# Interface mutations in a nanobody designed against a CRM domain

The target was the CRM domain of mitochondrial CRS2-associated factor 2 from Arabidopsis thaliana.

Target sequence: ETLTEDEVTELIERYRHSDCTRQINLGKGGVTHNMIDDIHNHWKKAEAVRIKCLGVPTLDMDNICFHLEEKSGGKIVYRNINILVLYRGRNYDPKSRPI

Starting nanobody, numbered sequentially: QVQLVESGGGLVQAGGSLRLSCAASGRTSSINAMGWYRQAPGKQRELVAAISGKGVTLYGDFVKGRFTISRGNAKNTVYLQMNSLSVEDTAVYYCAAAKDVRALLAGNPRDPEFYWGQGTQVTVSS

Predicted starting complex, target first:
């Protein structure tokens, strides 16, 4: 089920700012298995996570967003330069984590 | 199938104000969210402001209350009131439109209903 406009705006506003404590840095290794594990660990306690892309050229951001959604099962709801917000889904269950 | 035309850019002194406008035409019935991005030379395009179909607004952190996004009565026009301008605001400002605020802000290049305008130059002199 998709978020309403009010819900997605509130979610984005909660996670997009630099003072967000639920942040994962994405380096030049890209979307790794360890990063996916870190995402799911954050999603145990929160509906989204902020991702800061550090060493990835801007031409690769489209590919990174695609792989994040594909490998995590989540949904990108915000992209601004090198900052992403990745939403886990309304019915997320840590014990039924997609492989 | 949607065309976005910006206007209102120009040269302004630091501390001054400008009001940008963007008009959408074509198949606008599927467009519910609009917004503004900007790009300075050598920098990447960044969010300035967004407004949803229901009027909920969101601003880039650098805005700090200086800019206000609003919509016209017909909802095919978006405005950006820019106050207290500084040299760092010098950029090309682009209108954007999408089916909803998530599509607008997610920045997915594969979304066929995400639209950009041609941009309007804002130059702030000191």
């Amino acid at each position: 089920e998709t978020l309403t406009e009010d819900e997605v705006t509130e979610l984005i506003e909660r996670y997009r700012h630099s003072d967000c404590t639920r942040q994962i840095n994405l380096g030049k290794g890209g979307v790794t298995h360890n990063m996916i594990d870190d995402i799911h660990n954050h999603w145990k306690k929160a509906e989204a996570v902020r991702i800061k892309c550090l060493g990835v050229p801007t031409l690769d951001m489209d590919n990174i967003c695609f792989h994040l959604e594909e490998k995590s099962g989540g949904k990108i709801v915000y992209r601004n330069i090198n900052i992403l917000v990745l939403y886990r889904g309304r019915n997320y269950d840590p014990k039924s984590r997609p492989i | 199938q949607v065309q976005l035309v910006e206007s209102g850019g120009g040269l302004v002194q630091a501390g001054g104000s400008l009001r940008l406008s963007c008009a959408a035409s074509g198949r606008t019935s599927s467009i519910n969210a609009m917004g503004w991005y900007r790009q300075a030379p050598g920098k990447q395009r960044e969010l300035v402001a967004a407004i949803s179909g229901k009027g909920v607004t969101l601003y880039g952190d650098f805005v700090k209350g200086r800019f206000t996004i609003s919509r016209g009565n017909a909802k095919n026009t978006v405005y950006l009131q820019m106050n207290s301008l500084s040299v760092e605001d010098t950029a090309v400002y682009y209108c954007a439109a999408a089916k909803d605020v998530r599509a607008l802000l997610a920045g997915n290049p594969r979304d066929p209903e995400f639209y950009w305008g041609q941009g309007t130059q804002v130059t702030v002199s000191s």

All structures and effects on binding were computed predictions, not measurements.

## CDR2 and CDR3 along the target helix

Trial 1 changed binder glycine 53 to serine and valine 56 to lysine. Predicted binding was essentially unchanged. Ser53 added a side-chain hydrogen bond to target Glu5, while Lys56 exchanged packing against target Thr9 for a salt bridge with Asp6. These changes may have offset each other, and the starting design remained the parent sequence.

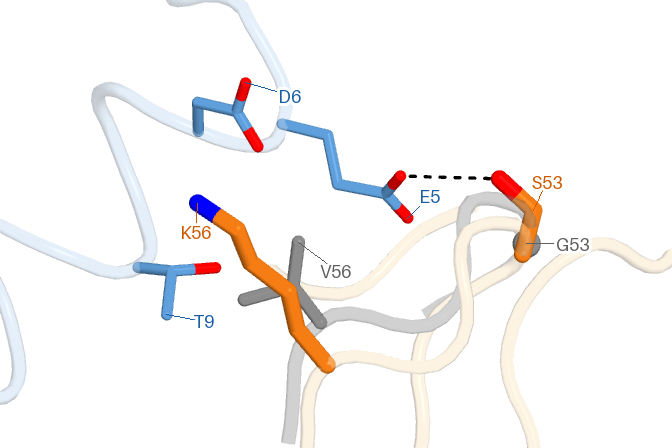
Glycine 53 to serine and valine 56 to lysine (old side chains gray, new orange), with target Glu5, Asp6 and Thr9 (blue). These views use one predicted model apiece and draw its polar contacts as dashes; the text goes by what most predictions agree on, which may be fewer bonds.

Trial 2 evaluated lysine 54 to glutamate and arginine 110 to lysine. This binder was predicted to bind about as strongly as the parent sequence, which was retained. Glu54 hydrogen-bonded to target Glu5 through its backbone but placed negative charge beside Glu5 and Asp6. Lys110 lost arginine's marginal contact with the target.

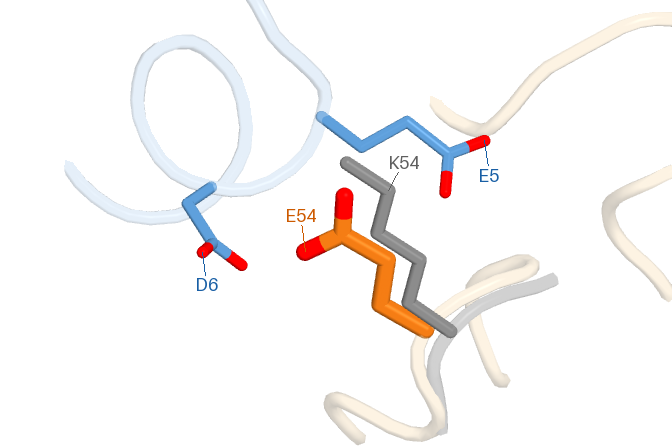
Lysine 54 to glutamate, with target Glu5 and Asp6.

In trial 3, leucine 58 to phenylalanine and glycine 107 to glutamine conferred improved predicted binding. Phe58 lay against target Thr9 and Glu13 rather than Arg16, and Gln107 hydrogen-bonded to the backbone of target Arg79, which glycine had only grazed. Binder Lys54 also gained a salt bridge with target Asp6. Both mutations entered the parent sequence, their separate contributions unresolved.

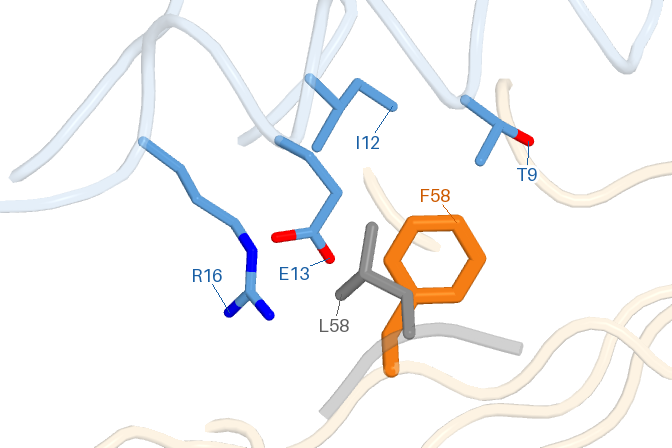
Leucine 58 to phenylalanine, with target Thr9, Ile12, Glu13 and Arg16.

Trial 4 combined glycine 53 to serine, lysine 54 to glutamate, valine 101 to isoleucine and arginine 110 to lysine. The computed call was no difference, and none was kept. Glu54 gave up the salt bridge to target Asp6 and approached the like-charged Glu5. New packing by binder Ile101 and Val56 against that helix may have compensated.

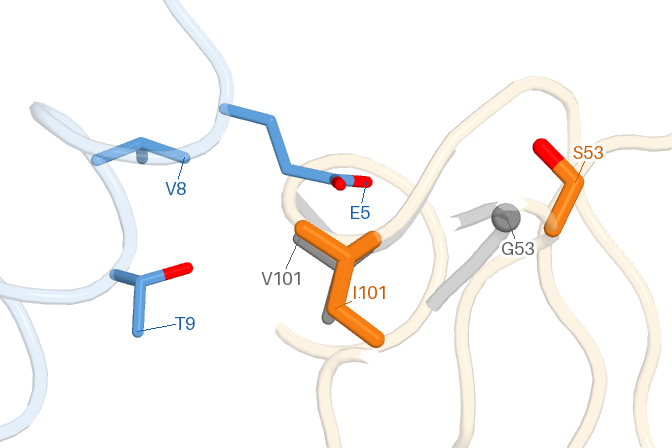
Valine 101 to isoleucine and glycine 53 to serine, with target Glu5, Val8 and Thr9.

## Contacts spanning the helix and strand

For trial 5, valine 101 to aspartate and arginine 102 to leucine, the predicted verdict was unfavorable. Asp101 hydrogen-bonded to target Thr9 but brought its carboxylate near Glu5. Leu102 still touched target Val8 and Val77 but lacked arginine's hydrogen bond to the Ile76 backbone. Charge repulsion plausibly contributed, although neither mutation was tested alone.

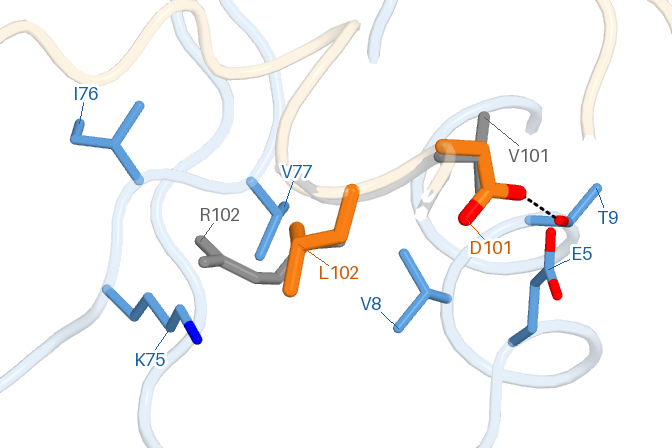
Valine 101 to aspartate and arginine 102 to leucine, with target Glu5, Val8, Thr9, Ile76 and Val77.

Introduced in trial 6, phenylalanine 58 to leucine, arginine 102 to valine, proline 109 to glutamate and aspartate 111 to serine produced no net change in modelled binding. Leu58 rested on target Thr9, Ile12 and Arg16, and Val102 preserved the nonpolar contacts with target Val8 and Val77. Glu109 lost proline's contact with target Asp62, and Ser111 made no stable contact. The parent sequence stood.

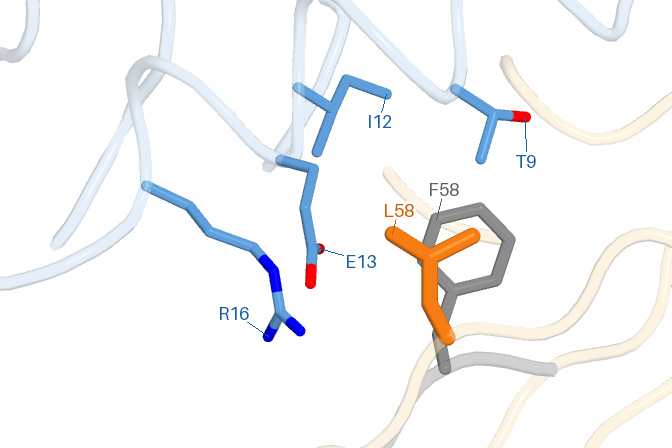
Phenylalanine 58 to leucine, with target Thr9, Ile12, Glu13 and Arg16.

Trial 7 changed phenylalanine 58 to leucine, alanine 103 to leucine, glutamine 107 to glycine and glutamate 113 to aspartate. Predicted binding was impaired. Leu58 touched target Arg16 instead of Thr9, and Gly107 lost the hydrogen bond to target Arg79. Binder positions 103 and 113 had no lasting contacts, so undoing trial 3 was a possible cause.

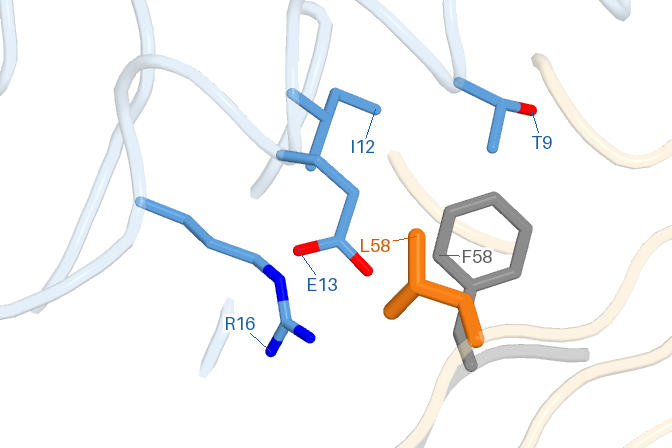
Phenylalanine 58 to leucine, with target Thr9, Ile12, Glu13 and Arg16.

Trial 8 evaluated valine 56 to lysine and asparagine 108 to tyrosine. This binder was expected to bind more weakly than the parent sequence. Lys56 hydrogen-bonded to target Thr9 without forming a salt bridge, and Tyr108 found no stable partner. The cost may have arisen elsewhere, as binder Gln44, Arg102 and Pro109 lost packing against target Ile81, Val77 and Asp62, respectively.

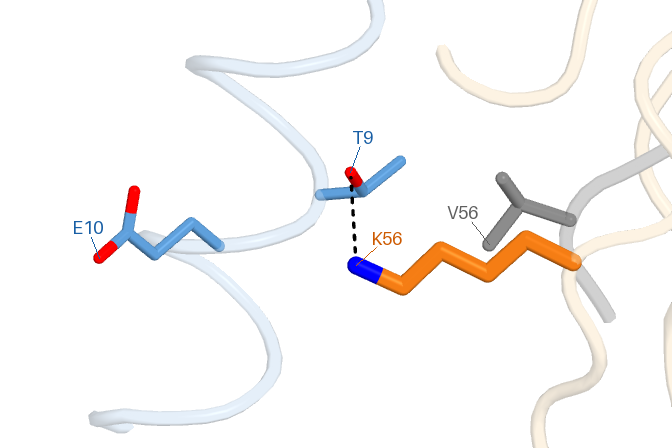
Valine 56 to lysine, with target Thr9 and Glu10.

In trial 9, arginine 102 to threonine and proline 109 to glutamate conferred slightly diminished predicted binding relative to the parent sequence. Thr102 kept contact with target Val8 and Val77 but lost the hydrogen bond to Ile76, while Glu109 disengaged from target Asp62. Similar losses had been tolerated in trial 6, so they did not fully explain the decline.

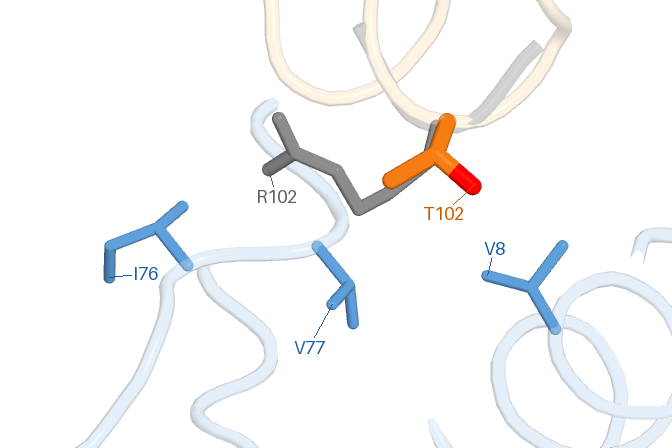
Arginine 102 to threonine, with target Val8, Ile76 and Val77.

Trial 10 combined phenylalanine 58 to leucine, glutamine 107 to glycine, aspartate 111 to serine and glutamate 113 to aspartate. The computed call was no difference, leaving the parent sequence in place. Leu58 covered target Thr9, Ile12 and Glu13. Unlike in trial 7, Gly107 hydrogen-bonded to target Arg79 through its backbone, perhaps making the same two reversions tolerable.

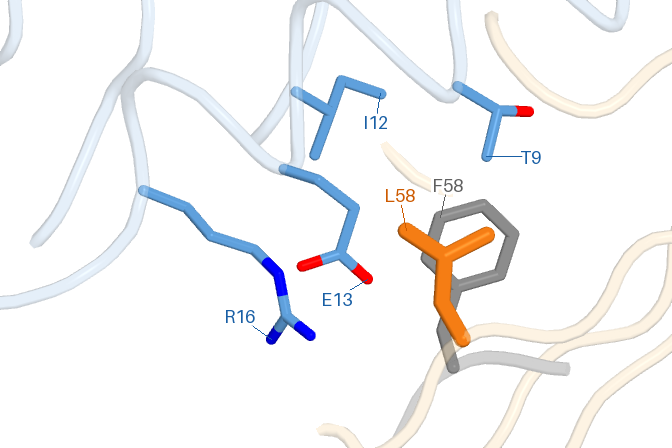
Phenylalanine 58 to leucine, with target Thr9, Ile12, Glu13 and Arg16.

Trial 11 introduced phenylalanine 58 to leucine, valine 101 to tryptophan, arginine 102 to threonine and alanine 103 to leucine. The predicted verdict was slightly favorable. Where valine had scarcely reached the helix, the larger Trp101 lay against target Glu5 and Val8 and hydrogen-bonded to Thr9. Leu58 contacted target Glu13, Arg16 and Tyr78, Thr102 retained only target Val77, and Leu103 had no stable partner. The added helix contacts may have outweighed the losses at position 102. All four mutations were carried forward.

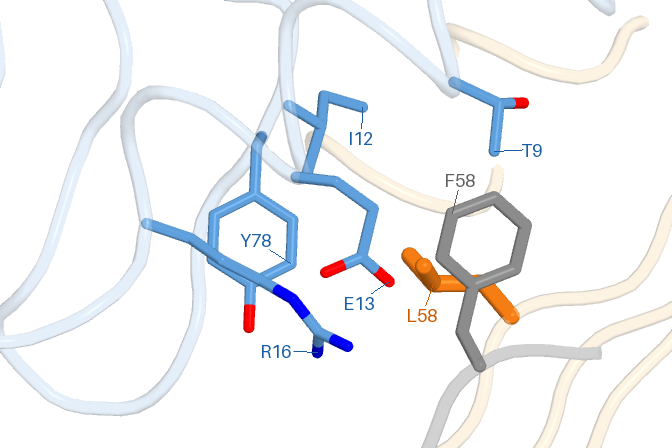
Phenylalanine 58 to leucine, with target Thr9, Glu13, Arg16 and Tyr78.

Introduced into this parent sequence in trial 12, tryptophan 101 to tyrosine and leucine 105 to isoleucine produced a loss in predicted binding. Tyr101 kept the hydrogen bond to target Thr9 but no longer touched Val8. Ile105 gained packing against target Ile12 and Tyr78, while binder Leu58 left target Glu13 and Arg16. Either the smaller ring or isoleucine's branching could have been responsible.

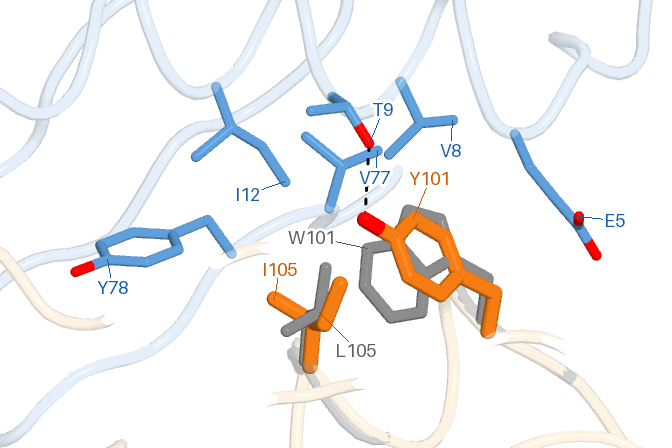
Tryptophan 101 to tyrosine and leucine 105 to isoleucine, with target Val8, Thr9, Ile12 and Tyr78.

## The acidic patch and the interface rim

Trial 13 changed valine 56 to lysine and aspartate 111 to serine. Modelled binding was unchanged, and neither was adopted. Lys56 kept contact with target Thr9 and formed a salt bridge with Asp6. Ser111 remained unengaged, while binder Arg110 paired with target Glu69. The contacts did not explain why these complementary charges brought no gain.

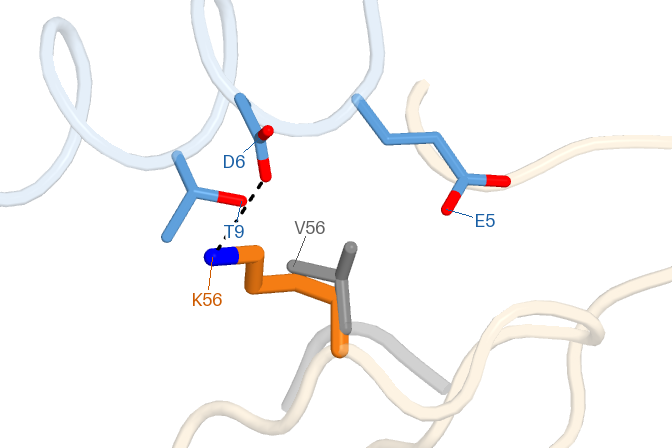
Valine 56 to lysine, with target Glu5, Asp6 and Thr9.

Trial 14 evaluated glycine 53 to arginine and arginine 110 to tryptophan. This binder was predicted to match the parent sequence and was not kept. Arg53 found no lasting partner despite the nearby acidic residues. Trp110 extended the contact with target Phe66 to Asp62 and Cys65, suggesting that more coverage there was not necessarily useful.

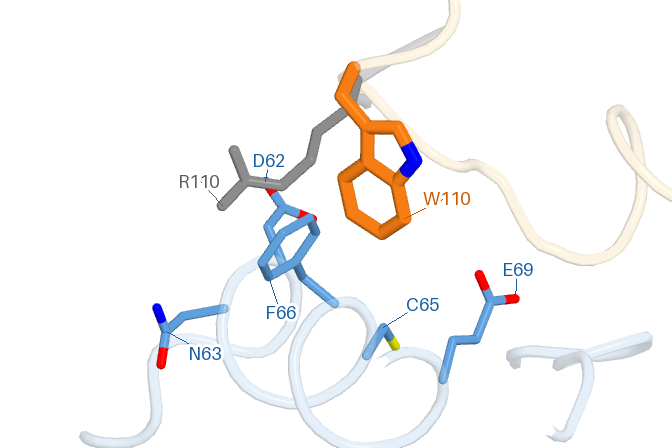
Arginine 110 to tryptophan, with target Asp62, Cys65 and Phe66.

For trial 15, valine 56 to tryptophan and leucine 58 to aspartate, the computed call was no difference. Trp56 covered target Glu5, Asp6 and Thr9, and Asp58 formed a salt bridge with target Arg16. However, binder Tyr59 and Asp61 lost their bonds to that arginine, so the new pairing apparently replaced existing ones. The parent sequence was retained.

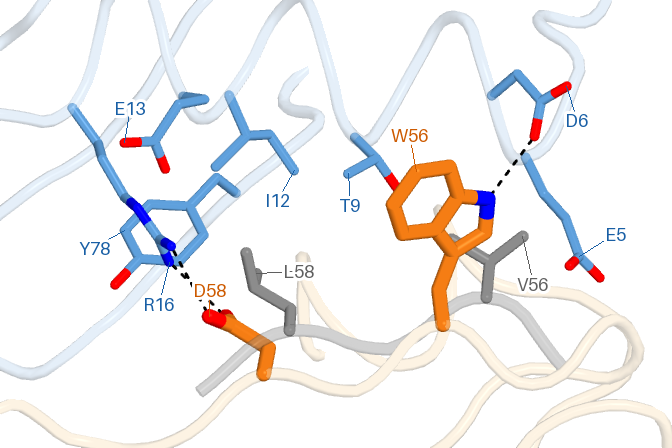
Valine 56 to tryptophan and leucine 58 to aspartate, with target Glu5, Asp6, Thr9 and Arg16.

Trial 16 changed glycine 53 to serine and valine 56 to lysine. The predicted verdict was favorable, and both were kept. Ser53 made no stable contact, Lys56 paired with target Asp6, and binder Leu105 regained target Ile12. Unlike in trial 1, Lys56 also stayed against target Thr9. It had done so without benefit in trial 13, however, so an indirect effect of Ser53 on the loop was possible.

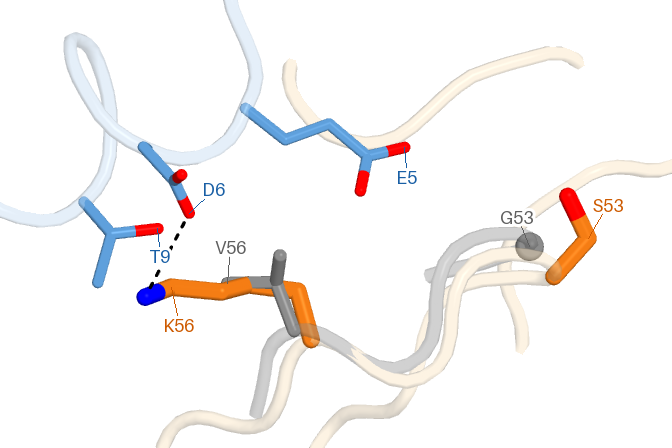
Glycine 53 to serine and valine 56 to lysine, with target Glu5, Asp6 and Thr9.

## The whole interface

The best design carried Ser53, Lys56, Trp101, Thr102, Leu103 and Gln107. Its interface was confidently modelled, and its predicted binding was far better than at the start.

Final sequence: QVQLVESGGGLVQAGGSLRLSCAASGRTSSINAMGWYRQAPGKQRELVAAISSKGKTLYGDFVKGRFTISRGNAKNTVYLQMNSLSVEDTAVYYCAAAKDWTLLLAQNPRDPEFYWGQGTQVTVSS

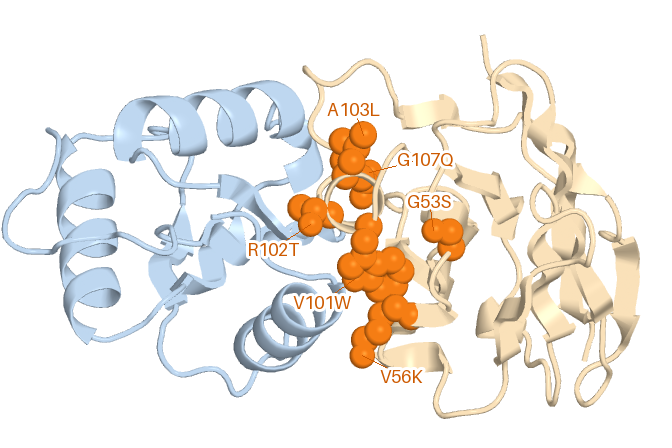
The final complex, with the target pale blue, the binder pale orange and side chains differing from the start as orange spheres.

Along the target helix, the predictions favored a large, hydrogen-bonding aromatic at binder position 101, with tryptophan spanning target Glu5, Val8 and Thr9. Lysine at 56 suited target Asp6, although it accompanied a gain only alongside Ser53 and the altered CDR3. Position 58 accepted leucine or phenylalanine, while binder Tyr59 and Asp61 held target Arg16.

Along the strand, the favored design placed Thr102 and Ala106 against target Val77, hydrogen-bonded the Leu105 backbone and polar Gln107 to target Arg79, and set its framework against target Asn80 and Ile81. Position 102 did not require a positive charge.

Because mutations were tested in groups, these preferences remained inferences. The predictions argued against aspartate at 101 paired with leucine at 102, tyrosine at 101 with isoleucine at 105, and lysine at 56 with tyrosine at 108. They gave no reason to add negative charge at 54, bulk at 110, or a salt bridge that displaced an existing one.